# Shaping a minibinder against a KTSC domain protein

Our target is a KTSC domain-containing protein from Bacillales. The site we are looking at spans several strands, their neighbouring loops and part of a helix, and it mixes hydrophobic side chains, charged residues and exposed backbone.

Here is the target: MNMVSVTSSKLVNVGFDPSAMILRIEFKDGVYEYFGVPERIYNELMEADSKGIYFKRYIKDRYRFVRV

And here is our 92-residue starting binder: SAERLLIKRVEAPGGKIKLAVVYLDPDKKKIVIYAQVWDKNADPKDAVPNLKYFEKDVGDEESIKKILKKYGVSEEDFNEVIEKAKEILASQ

Backbone model:
Amino acid sequence: MNMVSVTSSKLVNVGFDPSAMILRIEFKDGVYEYFGVPERIYNELMEADSKGIYFKRYIKDRYRFVRV
Amino acid sequence: SAERLLIKRVEAPGGKIKLAVVYLDPDKKKIVIYAQVWDKNADPKDAVPNLKYFEKDVGDEESIKKILKKYGVSEEDFNEVIEKAKEILASQ
């Protein structure tokens, strides 16, 4: 999947695979893949003024994930 | 860190998409499976998949095979997943 660089204190790169509904987020400490993520959530994350706050509020404890 | 072994997406009867994403956790020697089902006609922006999670010992091949078959993964793809998992573990 294509990764897009973002401006954030915590997030470095973000990518989304709409065919697999996988959101991949590179943080400074590692890369994580989140499952069952609607494309709407990805779009809202990318549009958010603070991606770190959006992640914490709407993604962090809401989707299963693996560290890759 | 988990290693991805397979992403398999298939169209299924009833207008559904089935998706299996399979990882090996080499430290725990487990196969982790995320399985998703959704309506193939849903707008990707609005799709809400039915997500199932499975975690099986690598040696529990019969359980892994049954789960993957349910989500449209062929026996050939299953064999490749198991073979690759064993190769990674043997390289430890």
């Amino acid at each position: 999947m294509n990764m897009v660089s973002v401006t954030s204190s915590k997030l470095v790169n973000v990518g989304f695979d709409p065919s697999a509904m996988i959101l991949r987020i590179e943080f400074k400490d590692g890369v994580y893949e989140y499952f069952g993520v609607p494309e709407r959530i990805y779009n809202e994350l990318m549009e958010a003024d603070s991606k770190g706050i959006y992640f914490k509020r709407y993604i962090k404890d809401r989707y299963r994930f693996v560290r890759v | 860190s988990a290693e991805r072994l397979l992403i398999k997406r298939v169209e299924a009867p009833g207008g559904k998409i089935k998706l299996a994403v399979v990882y090996l956790d080499p430290d725990k020697k487990k196969i982790v499976i995320y399985a998703q089902v959704w309506d193939k006609n849903a707008d990707p922006k609005d799709a809400v998949p039915n997500l199932k999670y499975f975690e099986k010992d690598v040696g529990d091949e019969e359980s892994i095979k049954k789960i993957l078959k349910k989500y449209g993964v062929s026996e050939e793809d299953f064999n490749e997943v198991i073979e690759k998992a064993k190769e990674i573990l043997a390289s430890q």

Every structure and every verdict on binding here comes from computation, with nothing measured at the bench. Each mutant is made from the best design so far, the working design, and compared with it.

## Y23F and Q36F

We begin with two strand mutations, Y23F and Q36F, and predicted affinity falls. F23 still rests against target F35, V66 and V68, but has no hydroxyl to bond with target E33. F36 gives up glutamine's hydrogen bonds to the backbone of target A20 and G36. Either polar loss could be responsible.

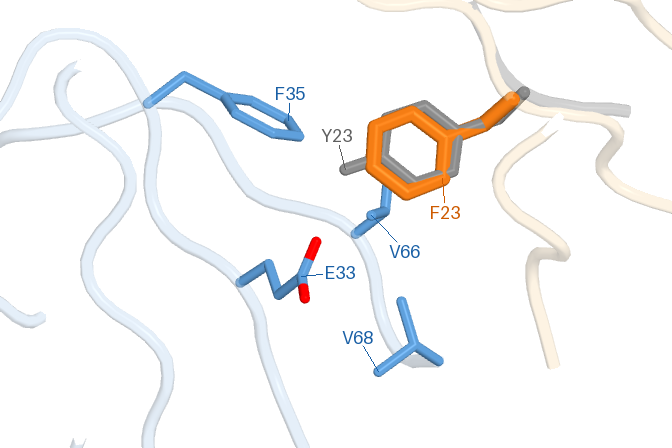
Y23F beside target E33, F35, V66 and V68, with the old side chain gray, the new one orange and target residues blue. Throughout, dashed lines are the polar contacts of just the one model drawn; the description keeps to bonds found in a majority of the models.

## K45R

With K45R, in a binder loop, predicted affinity holds about steady. Both residues bond to target R40 backbone to backbone, which probably explains why the side chain swap matters little. We keep the starting design.

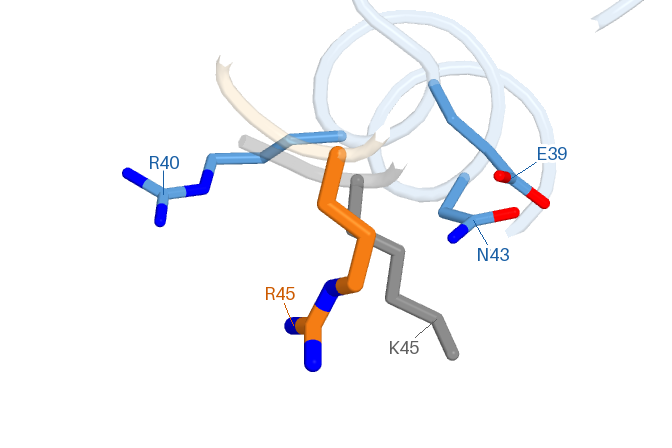
K45R with target E39, R40 and N43.

## L19S and A47S

L19S and A47S make a mutant less likely to bind, by the model. Strand residue 19 loses its contact with target A20, while loop residue 47 now only grazes target M21. Serine seems a poor partner for these nonpolar spots, though we cannot separate the two effects.

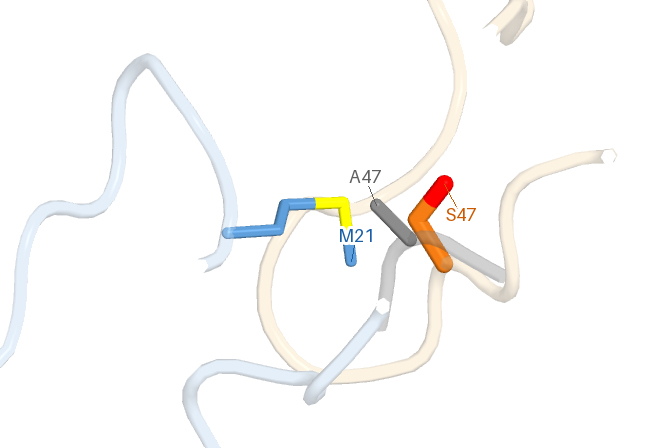
A47S beside target M21.

## A2I

Next is A2I, near the binder's N-terminus, and predicted affinity drops. Isoleucine reaches target V66, but the backbone hydrogen bond to target R67 disappears, and binder S1 leaves target V68. The branched side chain may pull the tail out of position.

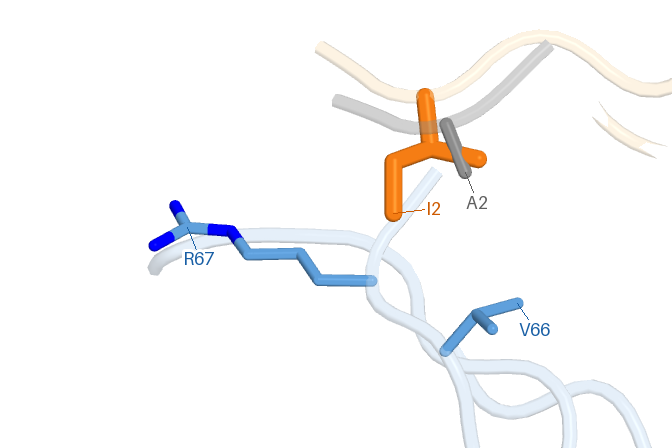
A2I with target V66 and R67.

## Q36Y and K45T

When we pair Q36Y with K45T, predicted affinity rises. Y36 retains the hydrogen bonds to the backbone of target A20 and G36, and adds packing against target F35 and G36. T45 keeps its backbone bond to target R40 and now leans on that residue too. Both add contact without sacrificing a bond, so either may help. This becomes the working design.

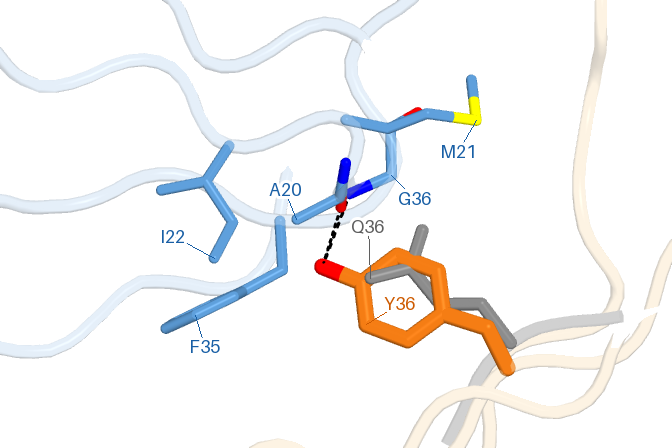
Q36Y among target A20, M21, I22, F35 and G36.

## T45S

T45S leaves predicted affinity essentially unchanged. Losing the methyl group removes the packing against target R40, while the backbone bond survives. That packing therefore looks dispensable, but the working design keeps T45.

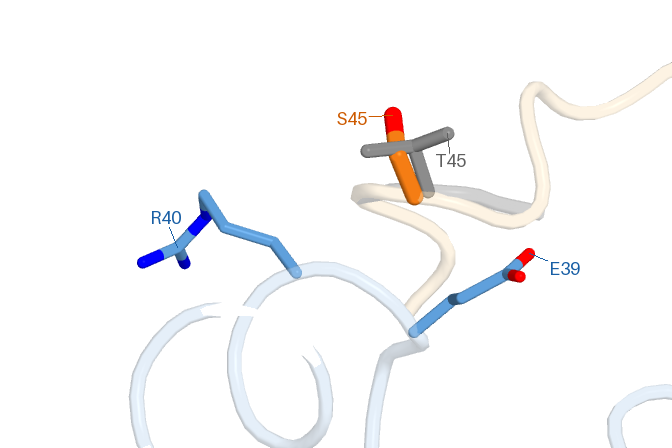
T45S beside target E39 and R40.

## R4Y, T45E and A47F

Combine R4Y, T45E and A47F, and the model finds binding less likely. Strand residue 4 loses its salt bridge to target E33. E45 gains a hydrogen bond to the backbone of target R40, but brings negative charge close to target E39. Since F47 still meets target M21, the charge changes are the likelier cause.

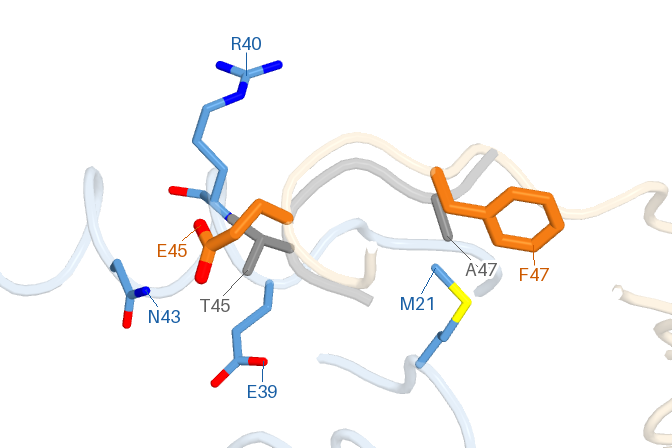
T45E and A47F with target M21, E39, R40 and N43.

## A47P and Y53F

The mutant with A47P and Y53F is about as likely to bind as the working design, by the model. P47 still contacts target M21, and F53, on a strand, still contacts target R64. Some loop contacts go, including the backbone bond from binder P44 to target E39, with no evident net cost. Neither mutation is kept.

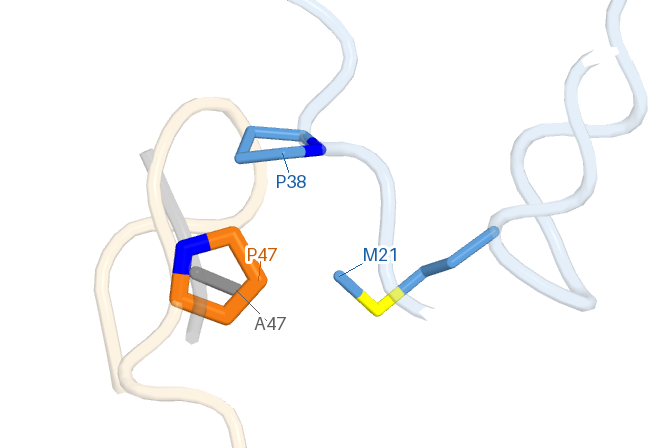
A47P beside target M21 and P38.

## A2I and Y34Q

With A2I and Y34Q, predicted affinity falls sharply. I2 again trades the backbone bond to target R67 for contact with target V66. Strand residue Q34 stays against target F35, but loses tyrosine's contact with target R64 and its bond to the backbone of target F65. A2I alone costs less, so Y34Q probably adds to the damage.

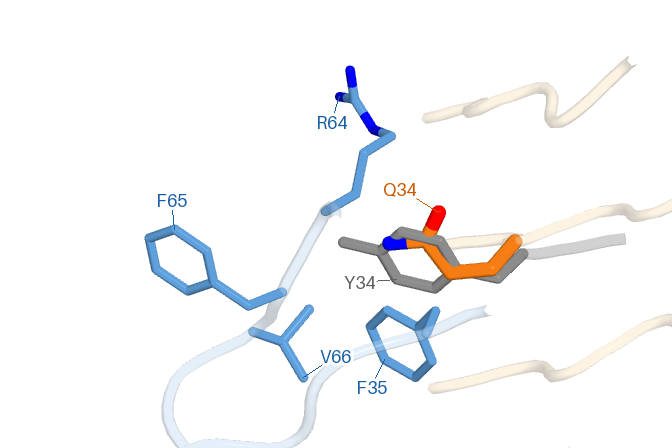
Y34Q with target F35, R64, F65 and V66.

## Y23F, V48D and P49A

Y23F, V48D and P49A together make binding far less likely, by the model. F23 loses target E33 and V68. In the loop, A49 gives up proline's contacts with target M21 and G36, and D48 only brushes the target. Binder P44 and T45 also lose their backbone bonds to the target helix, suggesting that the loop has shifted.

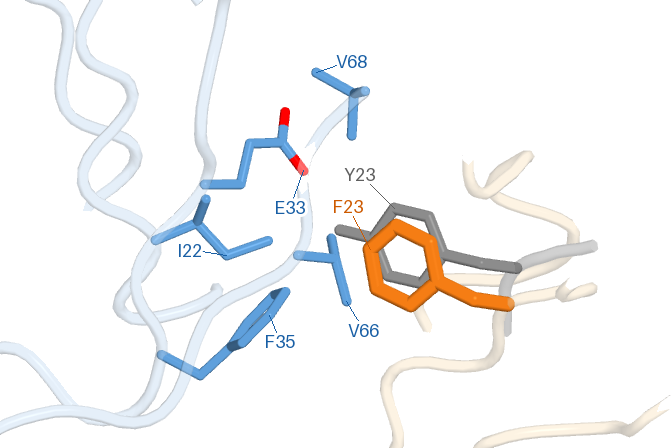
Y23F among target I22, E33, F35, V66 and V68.

## R4D, I7Y and D46E

Now take R4D, I7Y and D46E: predicted affinity goes down. Y7 settles against target A20, and E46 preserves the salt bridge to target R40. But D4 puts an acid beside target E33, where arginine supplied an opposite charge. That repulsion plausibly outweighs the added packing.

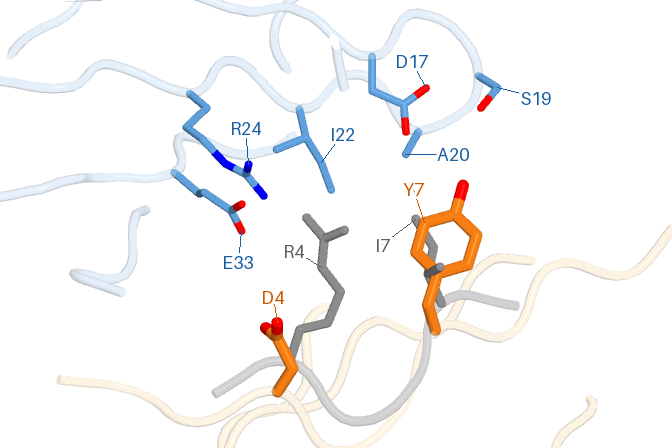
I7Y and R4D with target D17, S19, A20, I22, R24 and E33.

## Y34P

Y34P puts a proline in a strand, and predicted affinity rises steeply. P34 touches target F35 but gives up target R64 and the bond to the backbone of target F65. Look, though, at binder Y53, which now makes that bond and also meets target F35.

Proline usually suits strands poorly. Here its compact ring may make room for Y53 in a way the longer glutamine does not. We carry P34 forward.

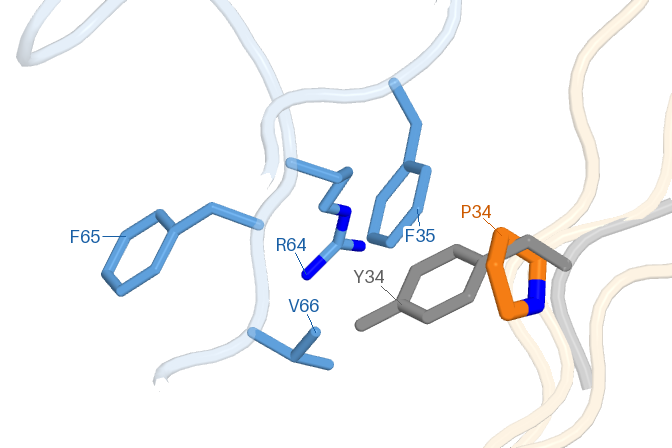
Y34P with target F35, R64, F65 and V66.

## T45S, A47V and E83K

Adding T45S, A47V and E83K gives a mutant more likely to bind, by the model. S45 keeps the backbone bond to target R40, V47 offers target M21 a larger nonpolar group, and helix residue 83 has no lasting target contact before or after. Binder W38 gains contact with target M21, and binder Y36 settles onto target A20 while losing its bond to target G36. Better packing around target M21 is one possible explanation. All three mutations join the working design.

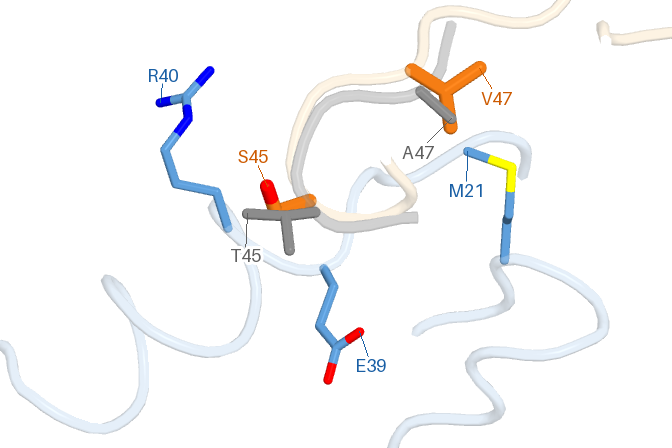
T45S and A47V with target M21, E39 and R40.

## V21N, W38R and Y53F

With V21N, W38R and Y53F, predicted affinity plunges. Residue 21 only skims target I22 either way, but R38 abandons target M21, and F53 cannot bond to the backbone of target F65. Y53F was tolerated earlier, alongside A47P, before its hydroxyl took on that job. It may be costly now, although W38R could also explain the fall.

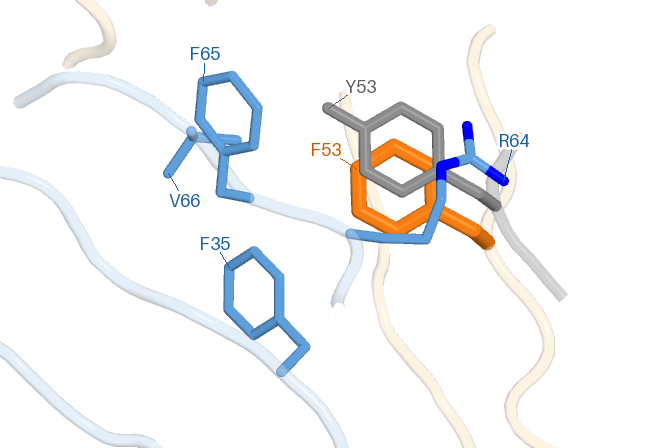
Y53F with target F35, R64, F65 and V66.

## Y36F and Y53F

Y36F and Y53F remove two hydroxyls, and predicted affinity declines. Both rings stay against target F35, but the bonds to the backbone of target A20 and F65 vanish. At least one of these hydroxyls appears to matter.

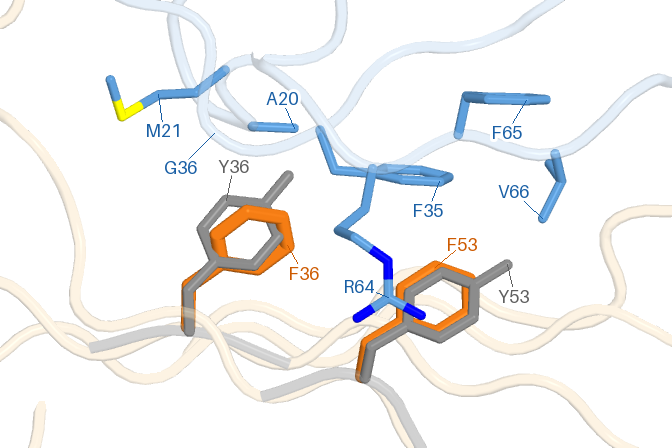
Y36F and Y53F near target A20, F35, G36, R64 and F65.

## Y23W and P34M

Y23W with P34M leaves the binder far less likely to bind, by the model. W23 loses the bond to target E33 and the contact with target V68. M34 reaches target R64, but binder Y53 comes away from target F35. The larger side chains may crowd this patch.

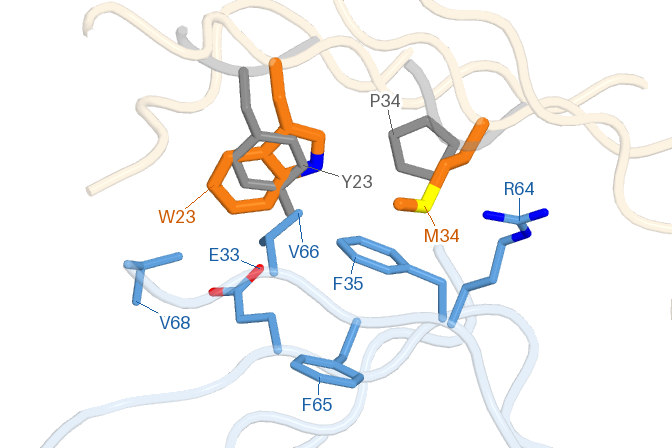
Y23W and P34M with target E33, F35, R64, F65, V66 and V68.

## P44S

P44S, alone in the loop, sends predicted affinity far down. The backbone bond to target E39 goes, and farther away binder R9 rearranges its contacts and binder L19 leaves target A20. We have seen that bond lost without penalty, so it hardly explains this result. Proline's rigidity may help set the whole pose.

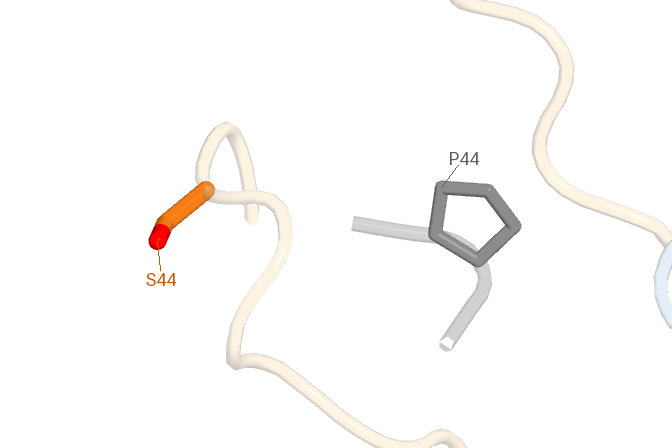
P44S, with the old binder laid onto the new pose.

## R4S and S45E

For R4S with S45E, predicted affinity falls. S4 loses the salt bridge to target E33. E45 gains one to target R40 and touches target P38, but forfeits its backbone bond. The new charge pair apparently fails to repay those losses.

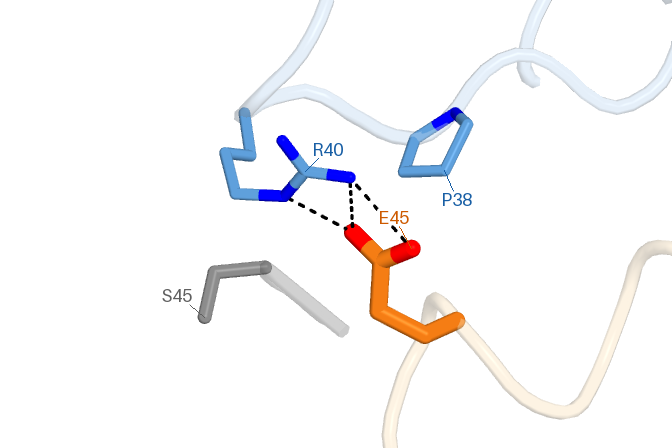
S45E with target P38 and R40, the old binder laid onto the new pose.

## What this target wants

Our best design carries Y34P, Q36Y, K45S, A47V and E83K. Its interface is confidently modelled, and its predicted affinity is far above that of the start.

Here is its sequence: SAERLLIKRVEAPGGKIKLAVVYLDPDKKKIVIPAYVWDKNADPSDVVPNLKYFEKDVGDEESIKKILKKYGVSEEDFNEVIKKAKEILASQ

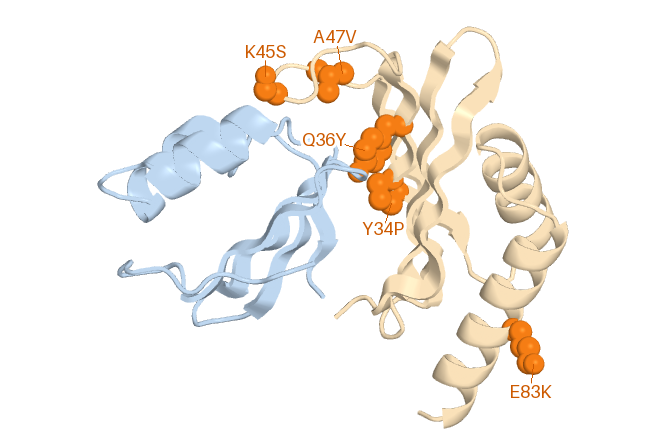
The final complex, with the target pale blue, the binder pale orange and side chains that differ from the start as orange spheres.

The predictions favor tyrosines at binder positions 23, 36 and 53. Their rings gather around target F35 while they hydrogen-bond to target E33 and the backbone of target A20 and F65. A compact proline at binder position 34, the one gain traced to a single mutation, seems to let Y53 fill that role.

In the binder loop, the model favors prolines at 44 and probably 49, nonpolar side chains at 38 and 47 against target M21, and an acid at 46 facing target R40. Binder position 45 works through its backbone and accepts several side chains. Toward the binder's N-terminus, the preferred pattern is alanine at 2, arginine at 4 opposite target E33, and leucine at 19 against target A20.

What should we avoid? Much of the evidence comes from combined mutations, but the predictions discourage placing acids near target E33 or E39, putting polar residues against the nonpolar spots, and giving up a hydrogen bond to the target's backbone for extra bulk.